The target is an HTH cro/C1-type domain-containing protein from Mycobacterium: MAQLEPSHPATTYFAERLQELASTTNVRTHDDSGQVRKMTPLRLQKLLKEQAPDLPVSQTQIYRYYHGEAAPRLDVVWELAHLLGVSPRAFLPE

The starting binder is a nanobody, numbered sequentially along its chain: QVQLQESGGGLVAAGGSLRLSCAASGNTSSIQTYGWYRQAPGKERELVASININDYTRYADSVKGRFTISRDNAKNTVYLAMASLKPEDTAVYYCAASDWVIFSRYYGSESYYEYWGQGTQVTVSS

Here is the predicted structure of the unmutated complex.
């Protein structure tokens, strides 16, 4: 039977930073008004599709990035960084 | 409810430097983005620089390398350090703030900023 491979430390670091930034950053969509909402993988996927509609990232993929189960491509990293108002470097260890 | 007050404008010779300040008062803990806008005579108001709670900065191409935005949370103050000033930098400069991190696609859009100062005149002479 296949074994799950351990996540690479970079993938784990990405997920931890994504969760941290999502918890502290109030990102407004066009139809949000007046209230801070908890950032969830579902909300993050919705925001990403609004910002970069040509980047086909499913809710399942965002969930996996959020929980350190898969590493995103560089174009996804770039779009997530700009969505959350940070440099892409925020997702790499120093 | 947030109030913004600019200071530090004035007349300066071309090639000179000036530092604008924007003091925020009221419910300042809700602010997630500050921006500096400017409006030159006969032109539309444009974003000059912005900084958010994650200290991510953006600059208009026309000021990159010459202007620096920064903030001091302890003083609830945002600064615009302007160097190598040119006559085309002459404008009224406005401080603006938002309770939100501005979506990257819309970072220059005034409609995303809820709070505005009265403006301070910067005049750069030859």
């Amino acid at each position: 039977m296949a074994q799950l491979e351990p996540s690479h430390p970079a993938t784990t670091y990405f997920a931890e930073r994504l969760q941290e930034l999502a918890s502290t950053t109030n990102v407004r969509t066009h139809d949000d008004s007046g209230q801070v909402r908890k950032m969830t993988p579902l909300r993050l996927q919705k925001l990403l599709k609004e910002q970069a509609p040509d980047l086909p990232v499913s809710q399942t993929q965002i969930y996996r990035y959020y929980h350190g189960e898969a590493a995103p491509r560089l174009d996804v990293v770039w779009e997530l960084a700009h969505l959350l108002g940070v440099s892409p470097r925020a997702f790499l260890p120093e | 409810q947030v109030q913004l007050q600019e200071s530090g404008g004035g007349l300066v010779a071309a090639g000179g430097s000036l530092r604008l300040s924007c003091a925020a008062s009221g419910n300042t803990s809700s602010i997630q983005t500050y921006g500096w806008y400017r409006q030159a005579p006969g032109k539309e108001r444009e974003l000059v620089a912005s900084i958010n709670i994650n200290d991510y900065t953006r600059y208009a191409d026309s000021v990159k390398g010459r202007f620096t935005i920064s903030r001091d949370n302890a003083k609830n103050t945002v600064y615009l350090a302007m160097a190598s000033l040119k006559p085309e930098d002459t404008a009224v400069y406005y401080c603006a703030a938002s309770d939100w991190v501005i979506f990257s696609r819309y970072y220059g859009s005034e409609s995303y900023y809820e709070y505005w100062g009265q403006g301070t005149q910067v005049t750069v002479s030859s």

All structures and binding effects described here are predicted by computation, and none has been measured.

What happens when the binder has aspartate in place of Asn54 and serine in place of Arg105? Predicted binding is greatly reduced, so the starting design remains the reference, the best so far and the base for each trial. There, Asn54 in CDR2 hydrogen-bonds to the backbone of target Leu84 and rests against target Val86, while Arg105 in CDR3 bonds to the backbone of target Gln51. The variant cannot be placed reliably. Aspartate lacks asparagine's donor group and serine lacks arginine's reach, so either could be responsible.

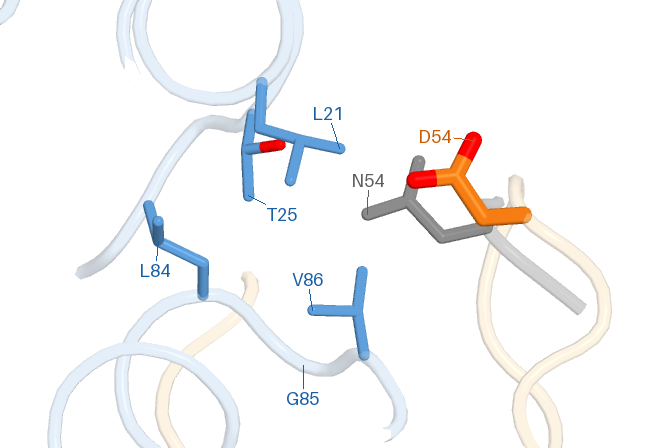
Aspartate in place of Asn54, overlaid on the reference pose near target Leu84, Gly85 and Val86, with the old side chain gray, the new one orange and target residues blue. Throughout, dashed lines are the polar contacts of just the one model drawn; the description keeps to bonds found in a majority of the models.

How does serine fare in place of Tyr112, in CDR3? It greatly improves predicted binding, and this variant becomes the reference. Tyrosine only grazes target His30, and serine only grazes target Arg28. Elsewhere, binder Asp99 and Ser111 gain backbone hydrogen bonds to target Asn26 and Arg28 respectively, although binder Trp100 leaves target Gln35 and binder Phe103 leaves target Glu50 and Gln51. Removing the ring may let the loop settle along the target's strand.

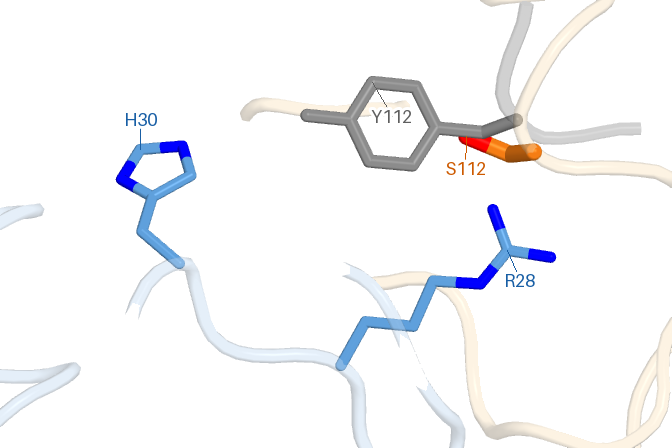
Serine in place of Tyr112, with target Arg28 and His30.

What if CDR2 carries histidine in place of Asn52 and arginine in place of Ile53? Predicted binding is sharply reduced. In the reference, Asn52 hydrogen-bonds to the backbone of target Gly85, and Ile53 brushes target Thr24. The larger side chains may not fit, but the variant has no dependable pose to show this.

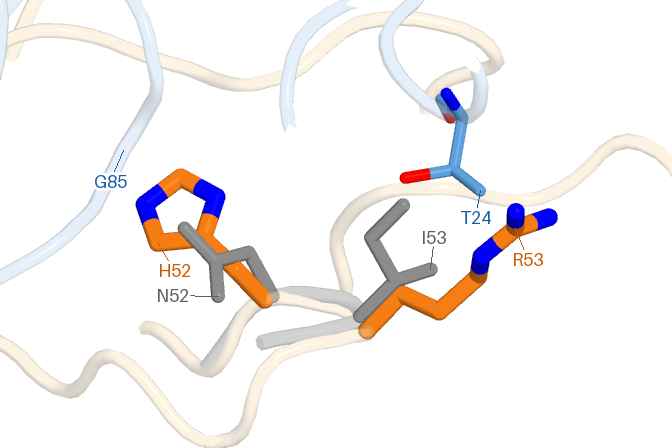
Histidine in place of Asn52 and arginine in place of Ile53, overlaid on the reference pose near target Thr24 and Gly85.

What does alanine do in place of Ser98, in CDR3? It leaves predicted binding essentially unchanged and is not kept. Neither residue makes lasting contact with the target, and the hydroxyl seems dispensable.

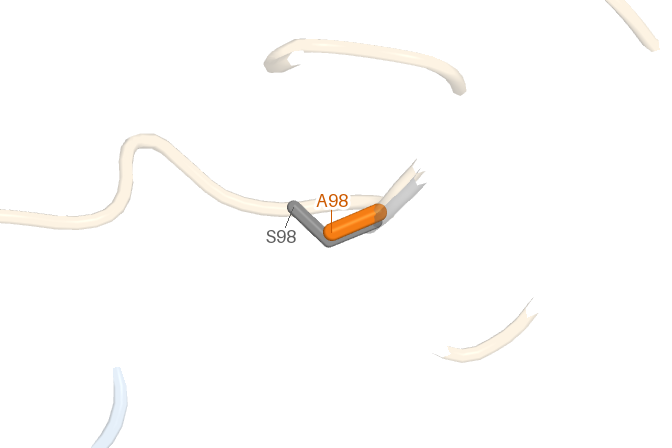
Alanine in place of Ser98, with no target residue near enough to draw.

How about tryptophan in place of the binder's Asp99? Predicted binding is reduced. The backbone hydrogen bond to target Asn26 survives, and the ring adds packing against target Val36, so the contacts do not explain the loss.

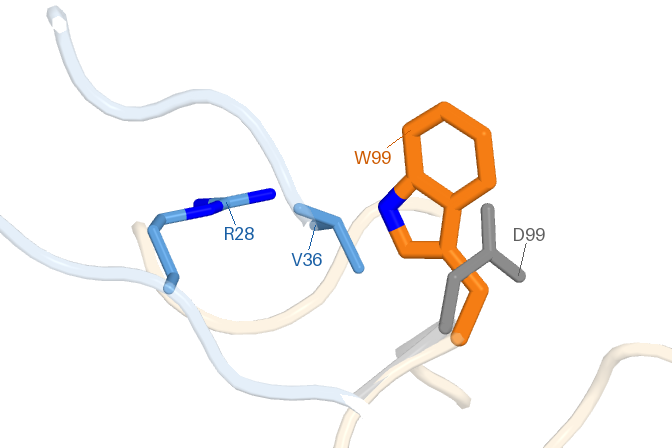
Tryptophan in place of Asp99, beside target Arg28 and Val36.

What follows from histidine in place of Gln32, in CDR1, with threonine in place of Val101, in CDR3? This trial greatly reduces predicted binding. In the reference, Gln32 hydrogen-bonds to the backbones of target Thr24 and Asn26 and lies against the latter. Val101 rests on target Thr25 and pairs backbone to backbone with target Asn26. Both replacements thus affect one short stretch, and with no reliable pose their effects cannot be separated here.

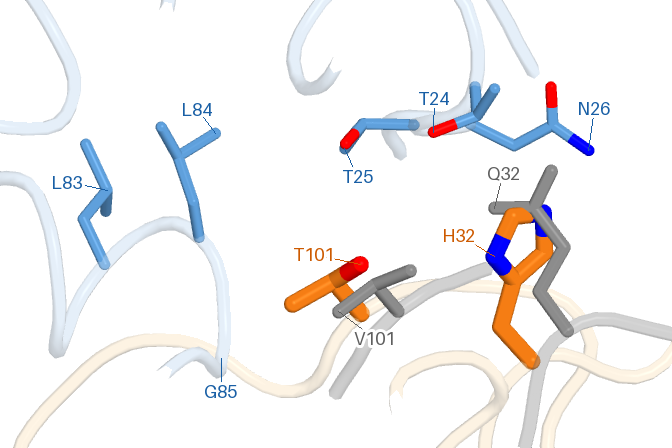
Histidine in place of Gln32 and threonine in place of Val101, with target residues including Thr24, Thr25 and Asn26.

How does CDR3 take methionine in place of Trp100 and leucine in place of Ser111? Predicted binding is much reduced. Tryptophan covers target Asn26, Val27, Arg28 and Val36, whereas methionine reaches only Arg28. Leucine loses serine's backbone bond to that arginine, and binder Val101 loses its pairing with target Asn26. Together, the replacements appear to loosen the loop from the strand.

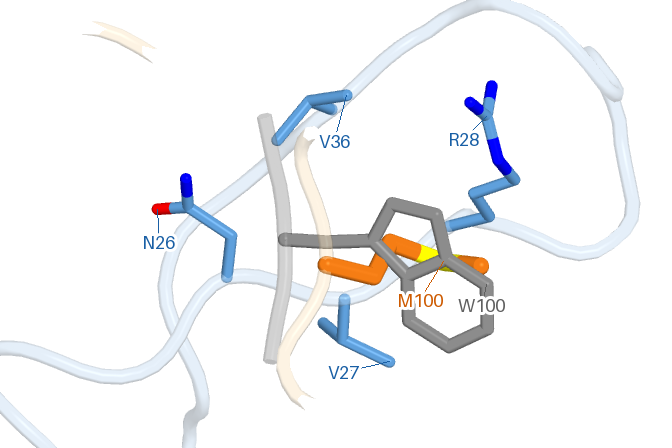
Methionine in place of Trp100, with target Asn26, Val27, Arg28 and Val36.

What comes of proline in place of Ser104, in CDR3? Predicted binding is about the same, and the reference stays. Serine skims target Gln51, while proline lies against target His82. The loop evidently tolerates the rigid ring, though the new contact brings no clear gain.

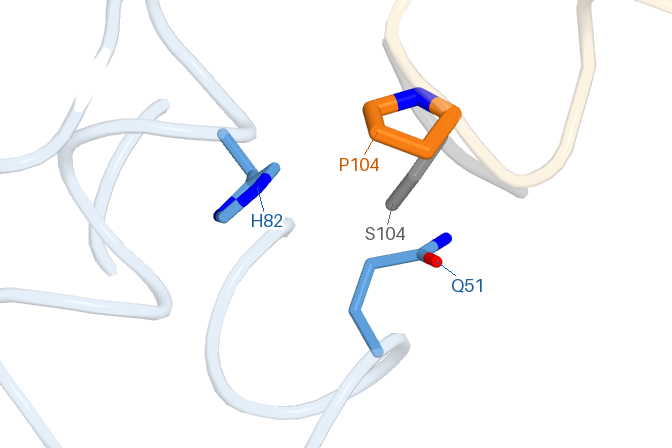
Proline in place of Ser104, near target Gln51 and His82.

And phenylalanine in place of the binder's Ser112? The replacement strongly reduces predicted binding. Where serine hardly meets target Arg28, the ring packs against target Arg28, Thr29 and His30, and binder Trp100 and Phe103 also gain contacts. However, binder Asp99 and Ser111 lose their backbone bonds to the strand. Those bonds are also absent with tyrosine here, suggesting that an aromatic ring holds the loop in a less favorable position.

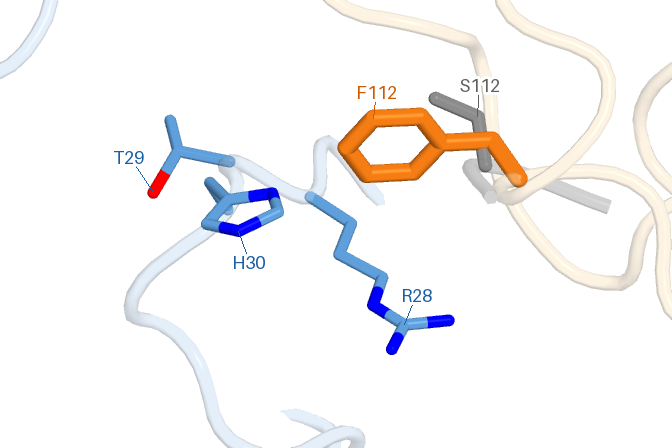
Phenylalanine in place of Ser112, with target Arg28, Thr29 and His30.

What does histidine in place of the binder's Gln32 do alone? Predicted binding is greatly reduced. No trustworthy pose emerges, so this replacement is enough to account for the earlier paired result, leaving threonine's effect at 101 unknown. A rigid imidazole probably cannot reach the backbones of target Thr24 and Asn26 as glutamine's flexible amide does.

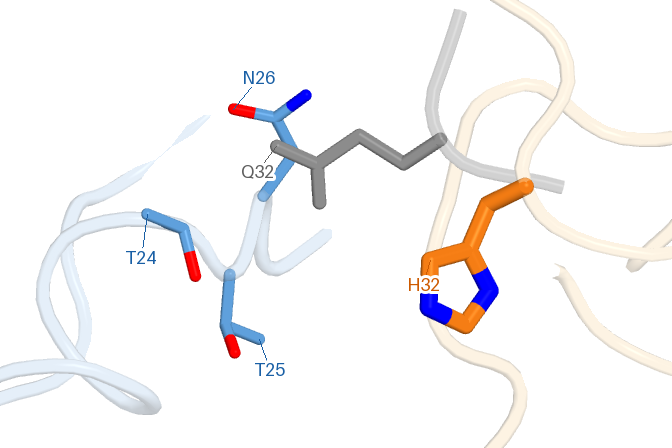
Histidine in place of Gln32, beside target Thr24, Thr25 and Asn26.

What if the binder has alanine in place of Asp99 and leucine in place of Ser104? With predicted binding practically unchanged, neither is carried forward. Alanine keeps the backbone bond to target Asn26, which suggests the carboxylate is unnecessary. Leucine trades serine's faint contact with target Gln51 for packing against target Trp78, and binder Phe103 regains that glutamine.

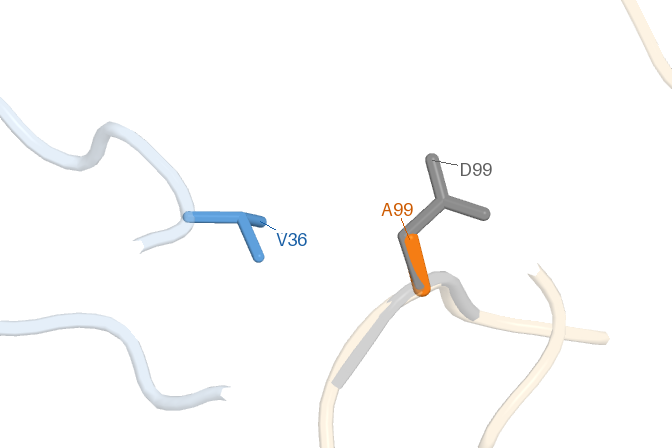
Alanine in place of Asp99, near target Val36.

How does the binder fare with leucine in place of Phe103 and threonine in place of Ser104? Predicted binding is heavily reduced. Leucine keeps phenylalanine's hydrophobic partners, target Leu47 and Leu83, and adds target Glu50, while threonine forms a hydrogen bond to target Gln51. These local contacts do not explain the result, though binder Ser111 loses its backbone bond to target Arg28, which may reflect a shifted loop.

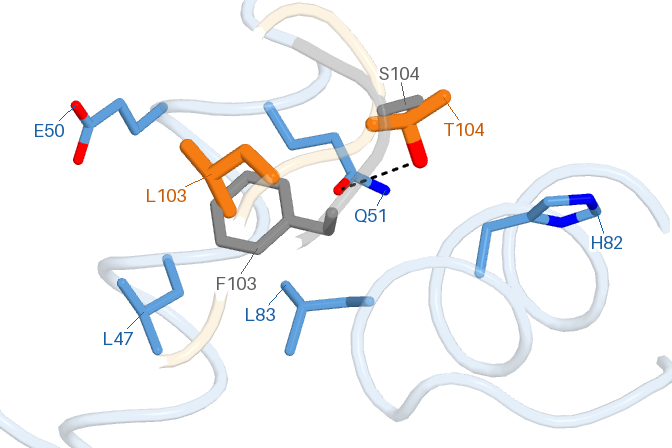
Leucine in place of Phe103 and threonine in place of Ser104, with the old binder overlaid on the new pose near target Leu47, Glu50, Gln51, His82 and Leu83.

What is the effect of histidine in place of Tyr56, in CDR2? It reduces predicted binding. Both rings lie against target Gly85, Val86 and Ser87, so the contacts give no clear cause. The smaller, more polar imidazole may cover this loop less well.

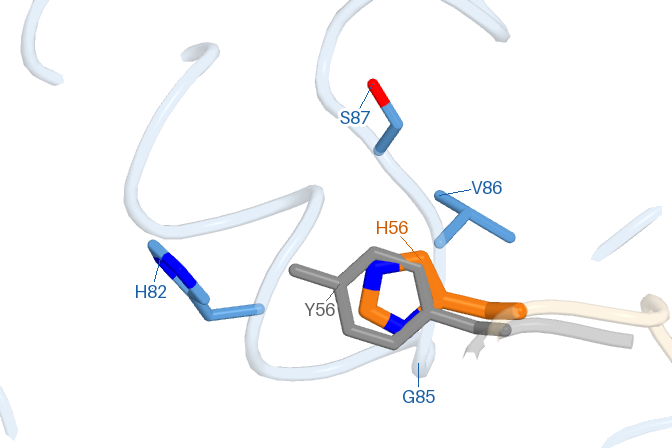
Histidine in place of Tyr56, with target His82, Gly85, Val86 and Ser87.

What about leucine in place of Tyr107 and aspartate in place of Ser112, both in CDR3? Predicted binding holds roughly level, and the reference stands. Neither residue at 107 steadily engages the target, and aspartate, like serine, only brushes target Arg28. Binder Arg105 gains a salt bridge to target Glu79 and contact with target His82, without evident benefit.

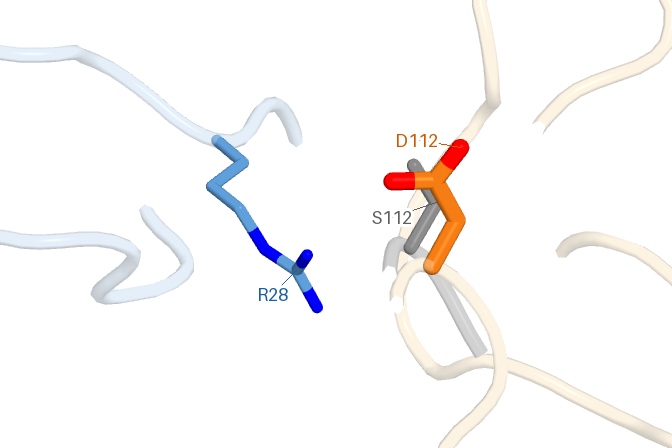
Aspartate in place of Ser112, near target Arg28.

What happens with alanine in place of Trp100 and aspartate in place of Glu114, also in CDR3? Predicted binding is improved, and both replacements enter the reference. Alanine keeps tryptophan's contacts with target Val27 and Val36 but gives up target Asn26 and Arg28. Aspartate forms a salt bridge with that arginine, whereas glutamate has no steady partner.

Nearby, the backbone bond to target Arg28 passes from binder Ser111 to Ser112, and binder Asp99 loses its bond to target Asn26. Binder Phe103 and Tyr106 gain contacts with target Val27 and His30 respectively. Removing the indole may free the arginine to pair with aspartate, but neither replacement is tested alone.

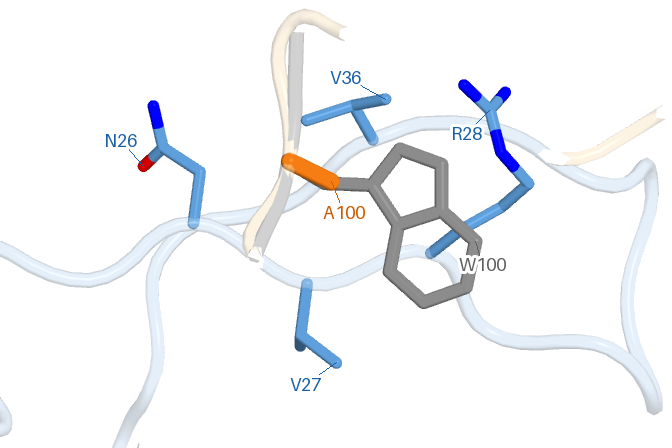
Alanine in place of Trp100, with target Asn26, Val27, Arg28 and Val36.

How does this reference respond to leucine in place of Phe103 and proline in place of Ser104? The pair improves predicted binding and is carried forward. Phenylalanine touches target Val27, Leu47 and Leu83, and leucine keeps only Leu47. Proline exchanges serine's hydrogen bond to target Gln51 for packing against target Gln51, His82 and Leu83. Since proline alone is neutral in the earlier reference and leucine with threonine fares poorly there, the gain may depend on this pairing, on the replacements at 100 and 114, or on both.

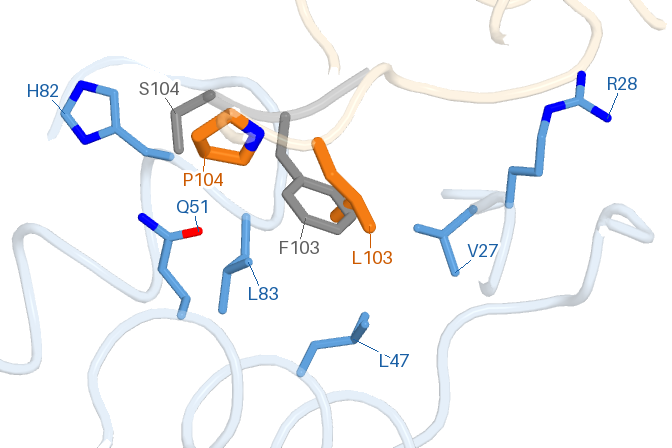
Leucine in place of Phe103 and proline in place of Ser104, with target residues including Leu47, Gln51, His82 and Leu83.

What if the binder then takes glycine in place of Ala100 and phenylalanine in place of Leu103? Predicted binding is greatly reduced. Lacking alanine's methyl group, glycine only skims target Asn26, Val27 and Val36. Phenylalanine adds target Val27 and Leu83 to its contact with target Leu47, while binder Pro104 loses that Leu83. A looser backbone, competition between the rings, or both could be the cause.

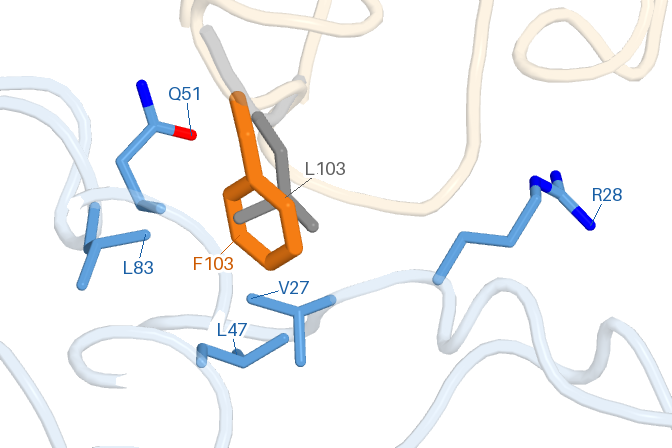
Phenylalanine in place of Leu103, with target residues including Val27, Leu47 and Leu83.

The best design overall has Ala100, Leu103, Pro104, Ser112 and Asp114, and its predicted binding is greatly improved over the start, with a confidently modelled interface. Its sequence is: QVQLQESGGGLVAAGGSLRLSCAASGNTSSIQTYGWYRQAPGKERELVASININDYTRYADSVKGRFTISRDNAKNTVYLAMASLKPEDTAVYYCAASDAVILPRYYGSESSYDYWGQGTQVTVSS

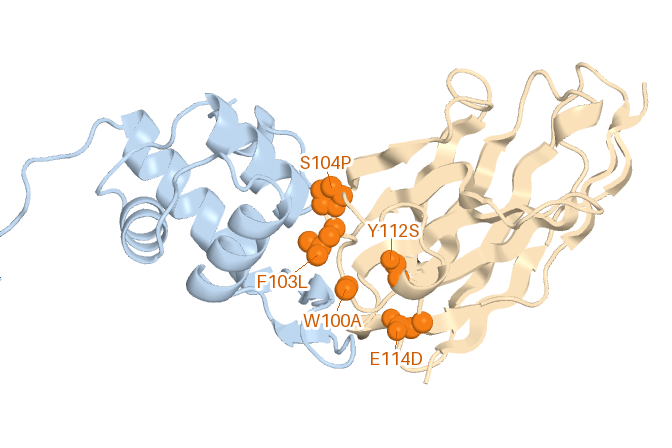
The final complex, with the target pale blue, the binder pale orange and side chains that differ from the start as orange spheres.

The predictions favor a binder that hydrogen-bonds to this target's backbone. Amides suit that job: binder Gln32 at target Thr24 and Asn26, and binder Asn52 and Asn54 at target Gly85 and Leu84, although only Gln32 is tested alone. Binder Tyr56 supplies a broad ring over target His82 and Gly85 to Ser87, and binder Val101 pairs its backbone with target Asn26.

In CDR3, they favor compact nonpolar side chains in combination: Ala100 on target Val27 and Val36, Leu103 on target Leu47, and Pro104 against target Gln51, His82 and Leu83. Target Arg28 is best met by a small polar residue at binder position 112 and aspartate at 114. They disfavor histidine at binder positions 32 and 56, tryptophan at 99 and aromatic rings at 112, even where the extra bulk adds contacts.